# Mutating a minibinder against a DUF2513 domain-containing protein

The target is a DUF2513 domain-containing protein from Pelomicrobium methylotrophicum.

Target sequence: MSTRPAASICWRSTTPTSGAEVRLDWECARAILKALEDLPEPEGRLMPGDVAGWPWQVVSHHIELLGEAGLIKAQCVRALGTEPLCYGQRLTFAGHELLSAMRQQTLWNRVKARVRDAGLEMTVEAIKSAAAAIARELIGG

Starting binder: NPYDGMSARELRELKFNRIIAFEAKQYQQNPGKLSPEKLAEIKKIVSDFEKEMDPLIAKVAAEEAAAAQ

This is the structural model for those sequences.
Amino acid sequence: MSTRPAASICWRSTTPTSGAEVRLDWECARAILKALEDLPEPEGRLMPGDVAGWPWQVVSHHIELLGEAGLIKAQCVRALGTEPLCYGQRLTFAGHELLSAMRQQTLWNRVKARVRDAGLEMTVEAIKSAAAAIARELIGG
Amino acid sequence: NPYDGMSARELRELKFNRIIAFEAKQYQQNPGKLSPEKLAEIKKIVSDFEKEMDPLIAKVAAEEAAAAQ
């Protein structure tokens, strides 16, 4: 195995391989997905400064990661000698599906707890599987 | 009129590209979290630019729609 995790998590590792990389923060990712769902217009754009709670560089990096994972449509721009600025345009269908497990805070808290209690890494697959299990429990009882 | 001859689509693209370039410059000058005061300043300038551009874009779009009938 390389020093980078692979397999069924997002195309970039959710676990950084060195101290220079920003770790994936699923609360940041959730904030981005929710903000994109709330955009009123197809030509609207979610700028990194629009998401409170993190430095804009962290938000920009998460926008890039979510775009590369196919969860959002994003664009990244770079002026010479600067860090890239990435902005979100819209959710993809896959992004909408993932957000269904994260949108409501009560469900999201239960999803996080279930993934943690199972000893699993937080991944798109783990989130969706936990949400499905919780939904079956709620409907059945 | 620096916008003379531009289509509604071209004007929308110009508006978004200028906003992106402006915000990118502001972010690079302010590493980390933006202060609430700096964010408000940025958004005010963007809003003022939108107030300039949006009526023009709407007018040109309406003219294009009328010409297409």

All structures and binding effects here are computational predictions, with no experimental measurements behind them.

## Step 1: E23D and A24G

In the binder's first helix, E23 rests against target M47, near the like-charged target D50, and A24 contacts target L85. Together, E23D and A24G weaken predicted binding, so the starting design remains the incumbent. The variant has no reliable pose. Both mutations shorten a side chain, and glycine may also loosen the helix.

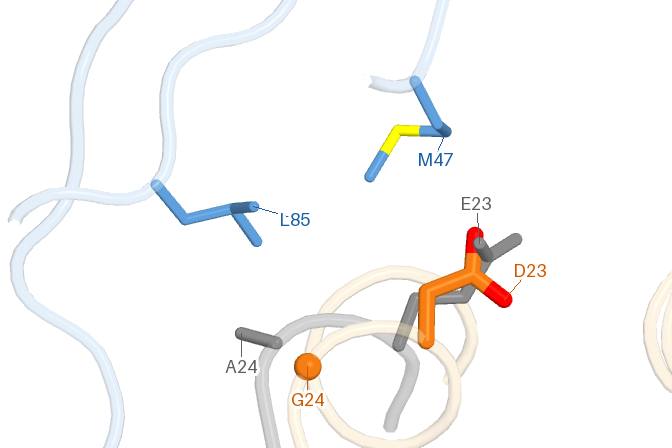
E23D and A24G beside target M47 and L85, with old side chains gray, new ones orange and target residues blue. The close-ups each come from a single predicted structure, whose polar contacts are dashed; only those that persist from model to model count as bonds in the text.

## Step 2: I20F and K43N

Binder I20, in the first helix, touches target R45, M47 and Y87; K43, in the second, forms a salt bridge with target D50. With I20F and K43N, predicted binding gets worse, and both are dropped. No dependable pose emerges. Phenylalanine may fit poorly, and neutral asparagine cannot keep the salt bridge.

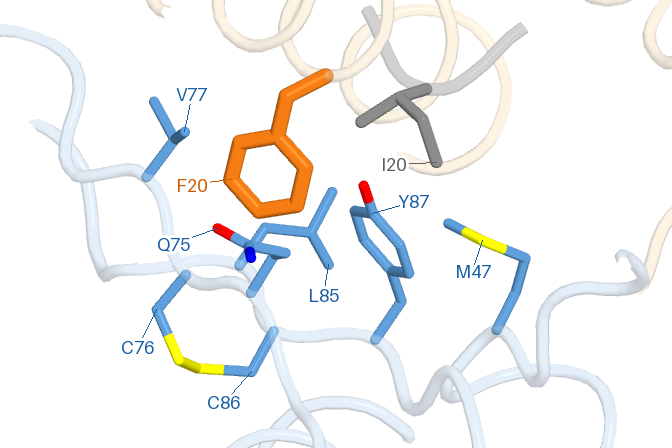
I20F with target M47, V77, L85 and Y87 among the surrounding residues.

## Step 3: F16Y and E23D

Binder F16, in the first helix, lies against target R45, and E23 against target M47. What F16Y and E23D do is leave predicted binding about where it was, so the incumbent stands. Y16 hydrogen-bonds to target E41 and touches E43 and G44, while D23 still meets M47. Binder E13 gains a salt bridge to R45, but A24 loses target L85. Gains and losses may cancel.

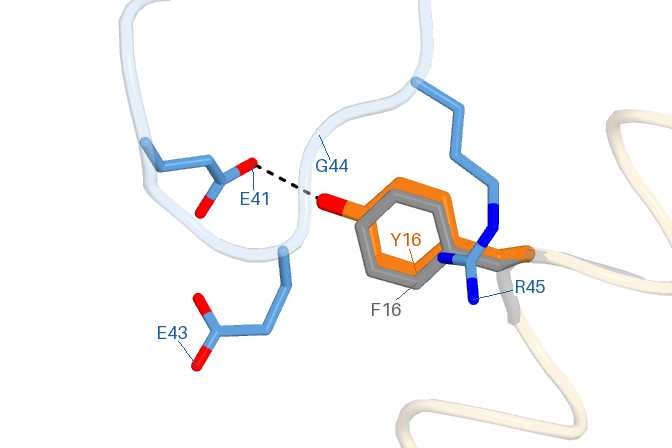
F16Y near target E41, E43, G44 and R45, with the old binder laid onto the new pose.

## Step 4: E23M and K43E

Binder E23 contacts target M47, and K43 pairs with target D50. E23M and K43E weaken modelled binding and are discarded. The pose is too uncertain to read. Reversing the charge at 43 could turn attraction to D50 into repulsion, though the methionine may also contribute.

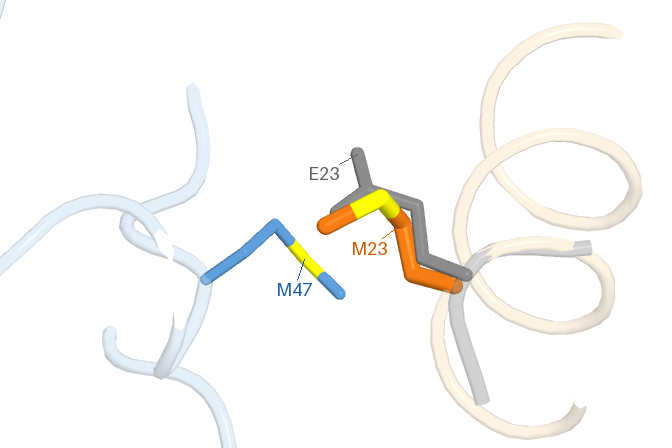
E23M beside target M47, with the variant laid onto the earlier design's pose.

## Step 5: Q28W and L39V

Binder Q28, ending the first helix, touches target W56 and T82 and hydrogen-bonds to the backbone of E83. L39, in the second helix, only grazes target G49. With Q28W and L39V, predicted binding gets much better, and this variant becomes the incumbent.

W28 keeps the glutamine's contacts and adds target V77 and A79. Its broad ring likely covers this nonpolar patch while still offering a hydrogen-bond donor. V39 just brushes G49 and D50. Binder E23 no longer sits close to D50, and A24 loses its packing on target L85.

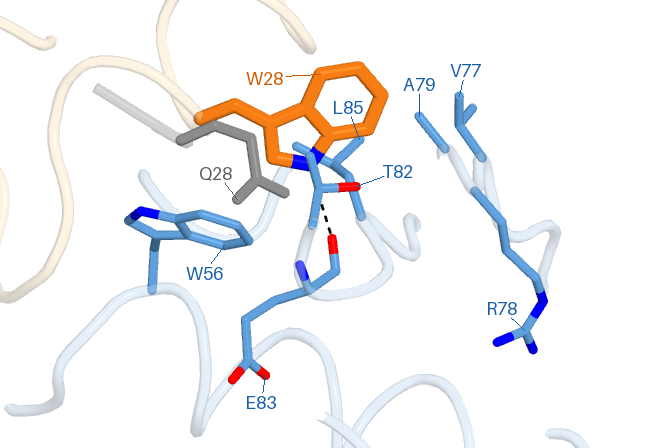
Q28W among target W56, V77, R78, A79, T82, E83 and L85.

## Step 6: I20L and P31W

Binder I20 now contacts target R45 and Y87, while P31, in the loop between the helices, skims target W56 and Q57. What this pair does is sharply reduce predicted binding, so neither is kept. The variant cannot be placed with confidence. Losing proline may unsettle the loop, or leucine's different branching may fit poorly.

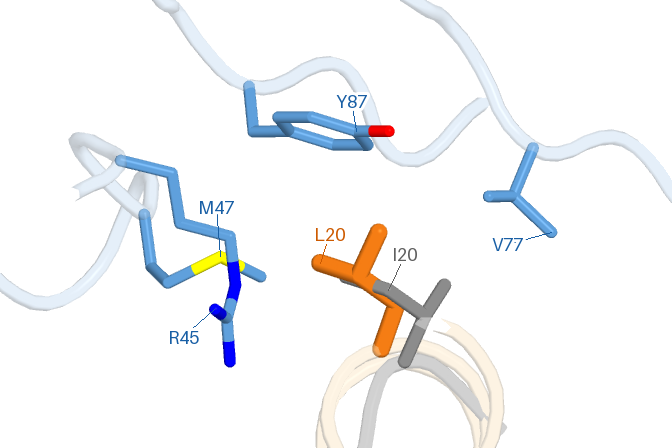
I20L near target R45, M47, V77 and Y87, with the variant laid onto the earlier design's pose.

## Step 7: F16K and L34M

In the incumbent, binder F16 leans on target Y87, and loop residue L34 on target W56. F16K and L34M strengthen predicted binding, and both carry forward. K16 has no lasting target contact, whereas M34 reaches both G49 and W56, and binder V39 settles against G49. Flexible methionine may fill this space better, but its share cannot be separated from the lysine's.

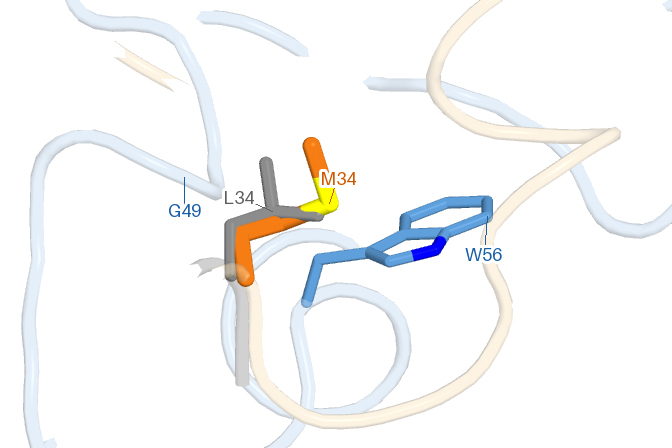
L34M beside target G49 and W56, with the old binder laid onto the new pose.

## Step 8: E23W and G32L

Binder E23 now forms a salt bridge with target R45 while touching M47. Loop residue G32 hydrogen-bonds through its backbone to target Q57 and the backbone of W56. With E23W and G32L, predicted binding gets far worse, and the incumbent holds. No trustworthy pose results. Tryptophan cannot form the salt bridge, and leucine may resist a loop shape that glycine allows.

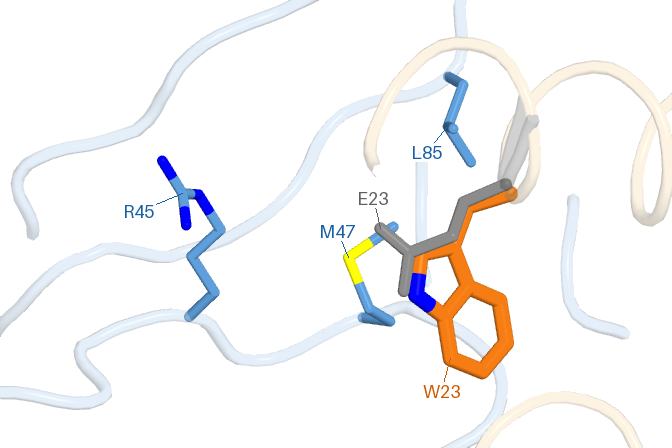
E23W beside target R45, M47 and L85.

## Step 9: W28Q

Binder W28 covers target W56, V77, A79 and T82 and hydrogen-bonds to the E83 backbone. What restoring glutamine does is greatly reduce predicted binding, so W28 stays. Q28 retains only the T82 contact. This lone mutation isolates the tryptophan's value and suggests that it drives much of the gain in step 5.

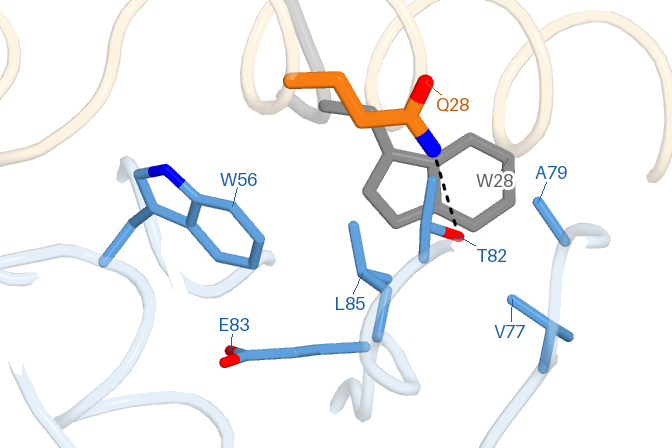
W28Q among target W56, V77, A79, T82, E83 and L85.

## Step 10: E23D and Y27W

Binder E23 bridges to target R45 and touches M47. Y27, in the same helix, nestles among target M47, P48, G49, W56 and L85, hydrogen-bonding to the G49 backbone and, through its own backbone, to W56. E23D and Y27W markedly weaken modelled binding and are rejected, with no reliable pose. Since E23D is tolerated alongside F16Y in step 3, suspicion falls on the bulkier ring at 27, although the background has changed.

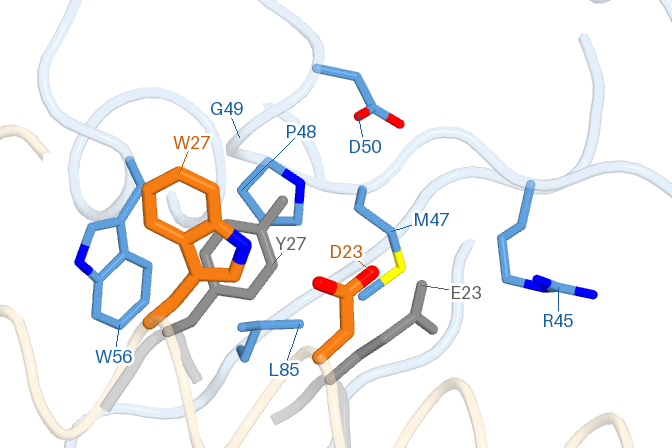
Y27W and E23D with target R45, M47, P48, G49, D50, W56 and L85.

## Step 11: A24L and V39T

Binder A24 lightly touches target V77 and L85, and V39 sits against target G49. With A24L and V39T, predicted binding stays roughly where it was, and the incumbent is retained. L24 packs against target W11, V77 and L85; T39 hydrogen-bonds to the G49 backbone and touches D50. However, binder I20 trades target R45 and Y87 for V77, and W28 loses V77. Contacts seem to be redistributed without net benefit.

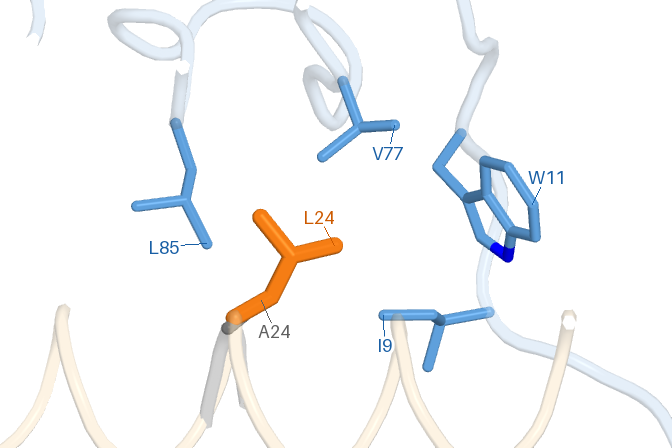
A24L near target I9, W11, V77 and L85, with the old binder laid onto the new pose.

## Step 12: Y27V and W28R

Binder Y27 and W28 both press on target W56 and hydrogen-bond to the target's backbone, at G49 and E83 respectively. What Y27V and W28R do is cut predicted binding severely, so both are dropped. The pose is unresolved. Small valine and charged arginine probably cannot replace the packing of these aromatic rings.

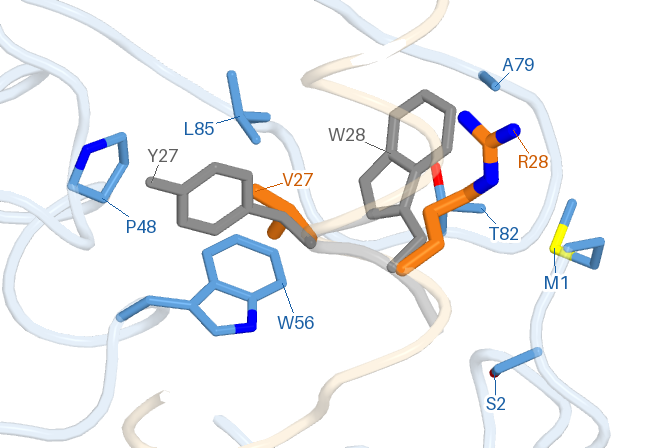
W28R and Y27V near target P48, W56, A79, T82 and L85, with the variant laid onto the earlier design's pose.

## Step 13: E23W and V39Y

Binder E23 engages target R45 and M47, and V39 contacts target G49. E23W and V39Y weaken predicted binding, leaving the incumbent in place.

W23 keeps M47 but not the salt bridge. Y39 touches G49 and hydrogen-bonds to the side chain and backbone of target D50. Binder W28 gains target R78, P31 gains a backbone hydrogen bond to target Q57, and binder E50 pairs with target R45. Yet binder Y27 and G32 lose their hydrogen bonds to target W56, and W28 stops packing on it. Losing hold of W56 plausibly outweighs the additions.

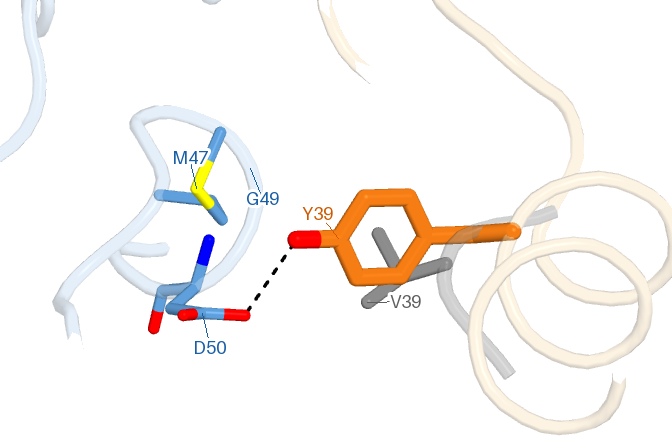
V39Y beside target M47, G49 and D50.

## Step 14: W28L and M34L

Binder W28 spans target W56, V77, A79 and T82, while M34 touches target G49 and W56. With W28L and M34L, predicted binding gets much worse, and neither is adopted. No convincing pose is found. Leucine at 28 lacks tryptophan's breadth and hydrogen-bond donor, a likely cause given step 9, though M34L may add to the loss.

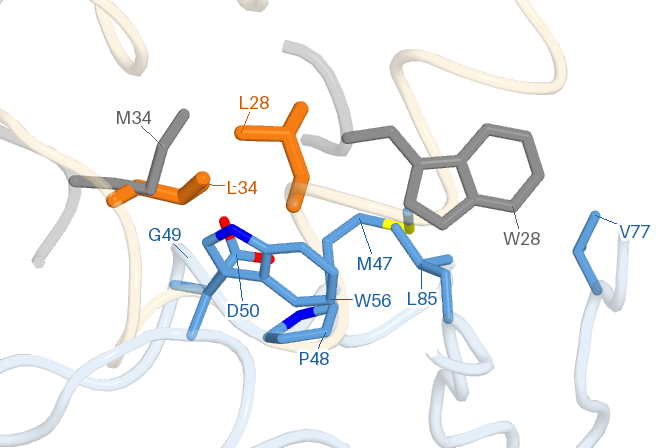
W28L and M34L near target G49, W56, V77 and L85, with the variant laid onto the earlier design's pose.

## Step 15: N30W

Binder N30, in the loop, hydrogen-bonds through its backbone to target W56. What N30W does is boost predicted binding, making this variant the incumbent. W30 keeps that bond and adds side-chain packing against W56, the likely source of the gain. Binder K33 also picks up target G53, while G32 loses its bond to target Q57.

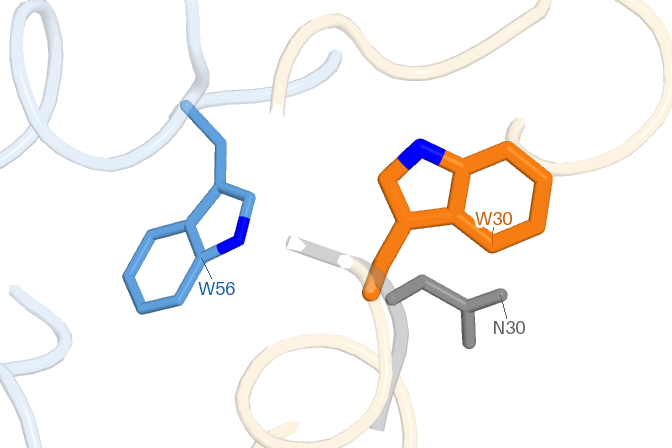
N30W beside target W56.

## Step 16: E23A and K33E

Binder E23 contacts target R45 and M47, and loop residue K33 lies along target G53, W54 and P55. E23A and K33E greatly weaken predicted binding and are discarded. A23 loses the salt bridge and merely grazes target M47 and L85. E33 touches G53 and W54 and hydrogen-bonds to the G53 backbone, but loses P55. The lost salt bridge, reduced packing and reversed charge could each matter.

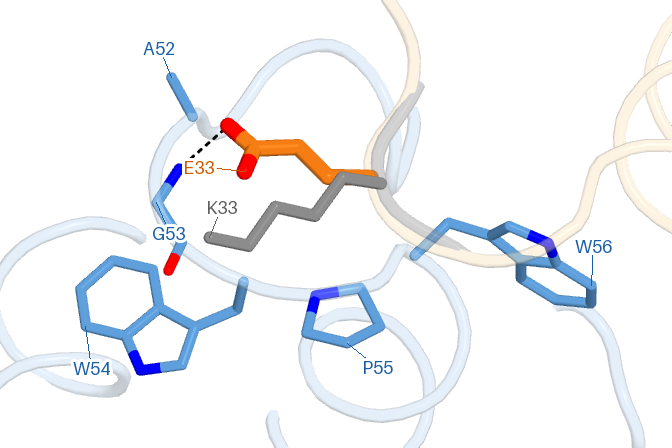
K33E beside target A52, G53, W54, P55 and W56.

## The final design

The best design is the incumbent from step 15, carrying F16K, Q28W, N30W, M34 in place of L34, and L39V. Its interface is confidently modelled, and its predicted binding is far better than the starting binder's.

Final binder: NPYDGMSARELRELKKNRIIAFEAKQYWQWPGKMSPEKVAEIKKIVSDFEKEMDPLIAKVAAEEAAAAQ

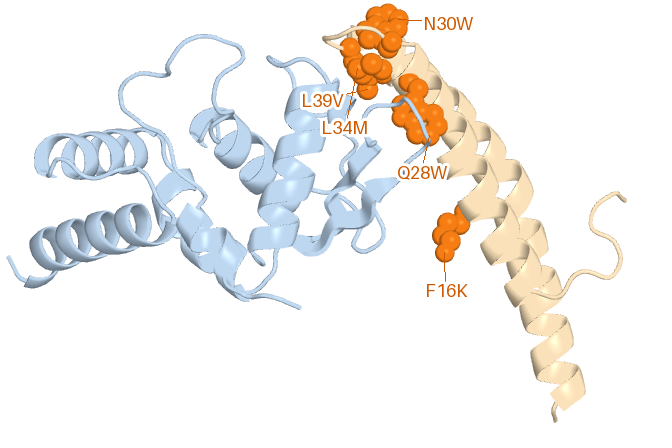
The final complex, with the target pale blue, the binder pale orange and side chains that differ from the start as orange spheres.

## What this target wants

The predictions favor a binder that surrounds target W56 with aromatic and nonpolar side chains. Tryptophans at binder 28 and 30 have the clearest support, each being tested alone. W28 extends over target V77, R78, A79 and T82 and bonds to the E83 backbone, while W30 packs on W56. Binder Y27 and M34 connect W56 with target G49, and G32 adds a backbone hydrogen bond to W56.

Around this core, the predictions favor keeping binder E23 opposite target R45, K43 opposite D50, K33 along G53 to P55, I20 on Y87 and a compact residue at 39 against G49. These preferences are less certain because they come from paired mutations. Position 16 needs no steady target contact.

The changes to avoid are replacing the rings at 27 and 28, swapping the lysines at 33 or 43 for acids, and putting bulky residues at loop positions 31 or 32. Extra contacts elsewhere are not expected to help if they cost the hold on W56.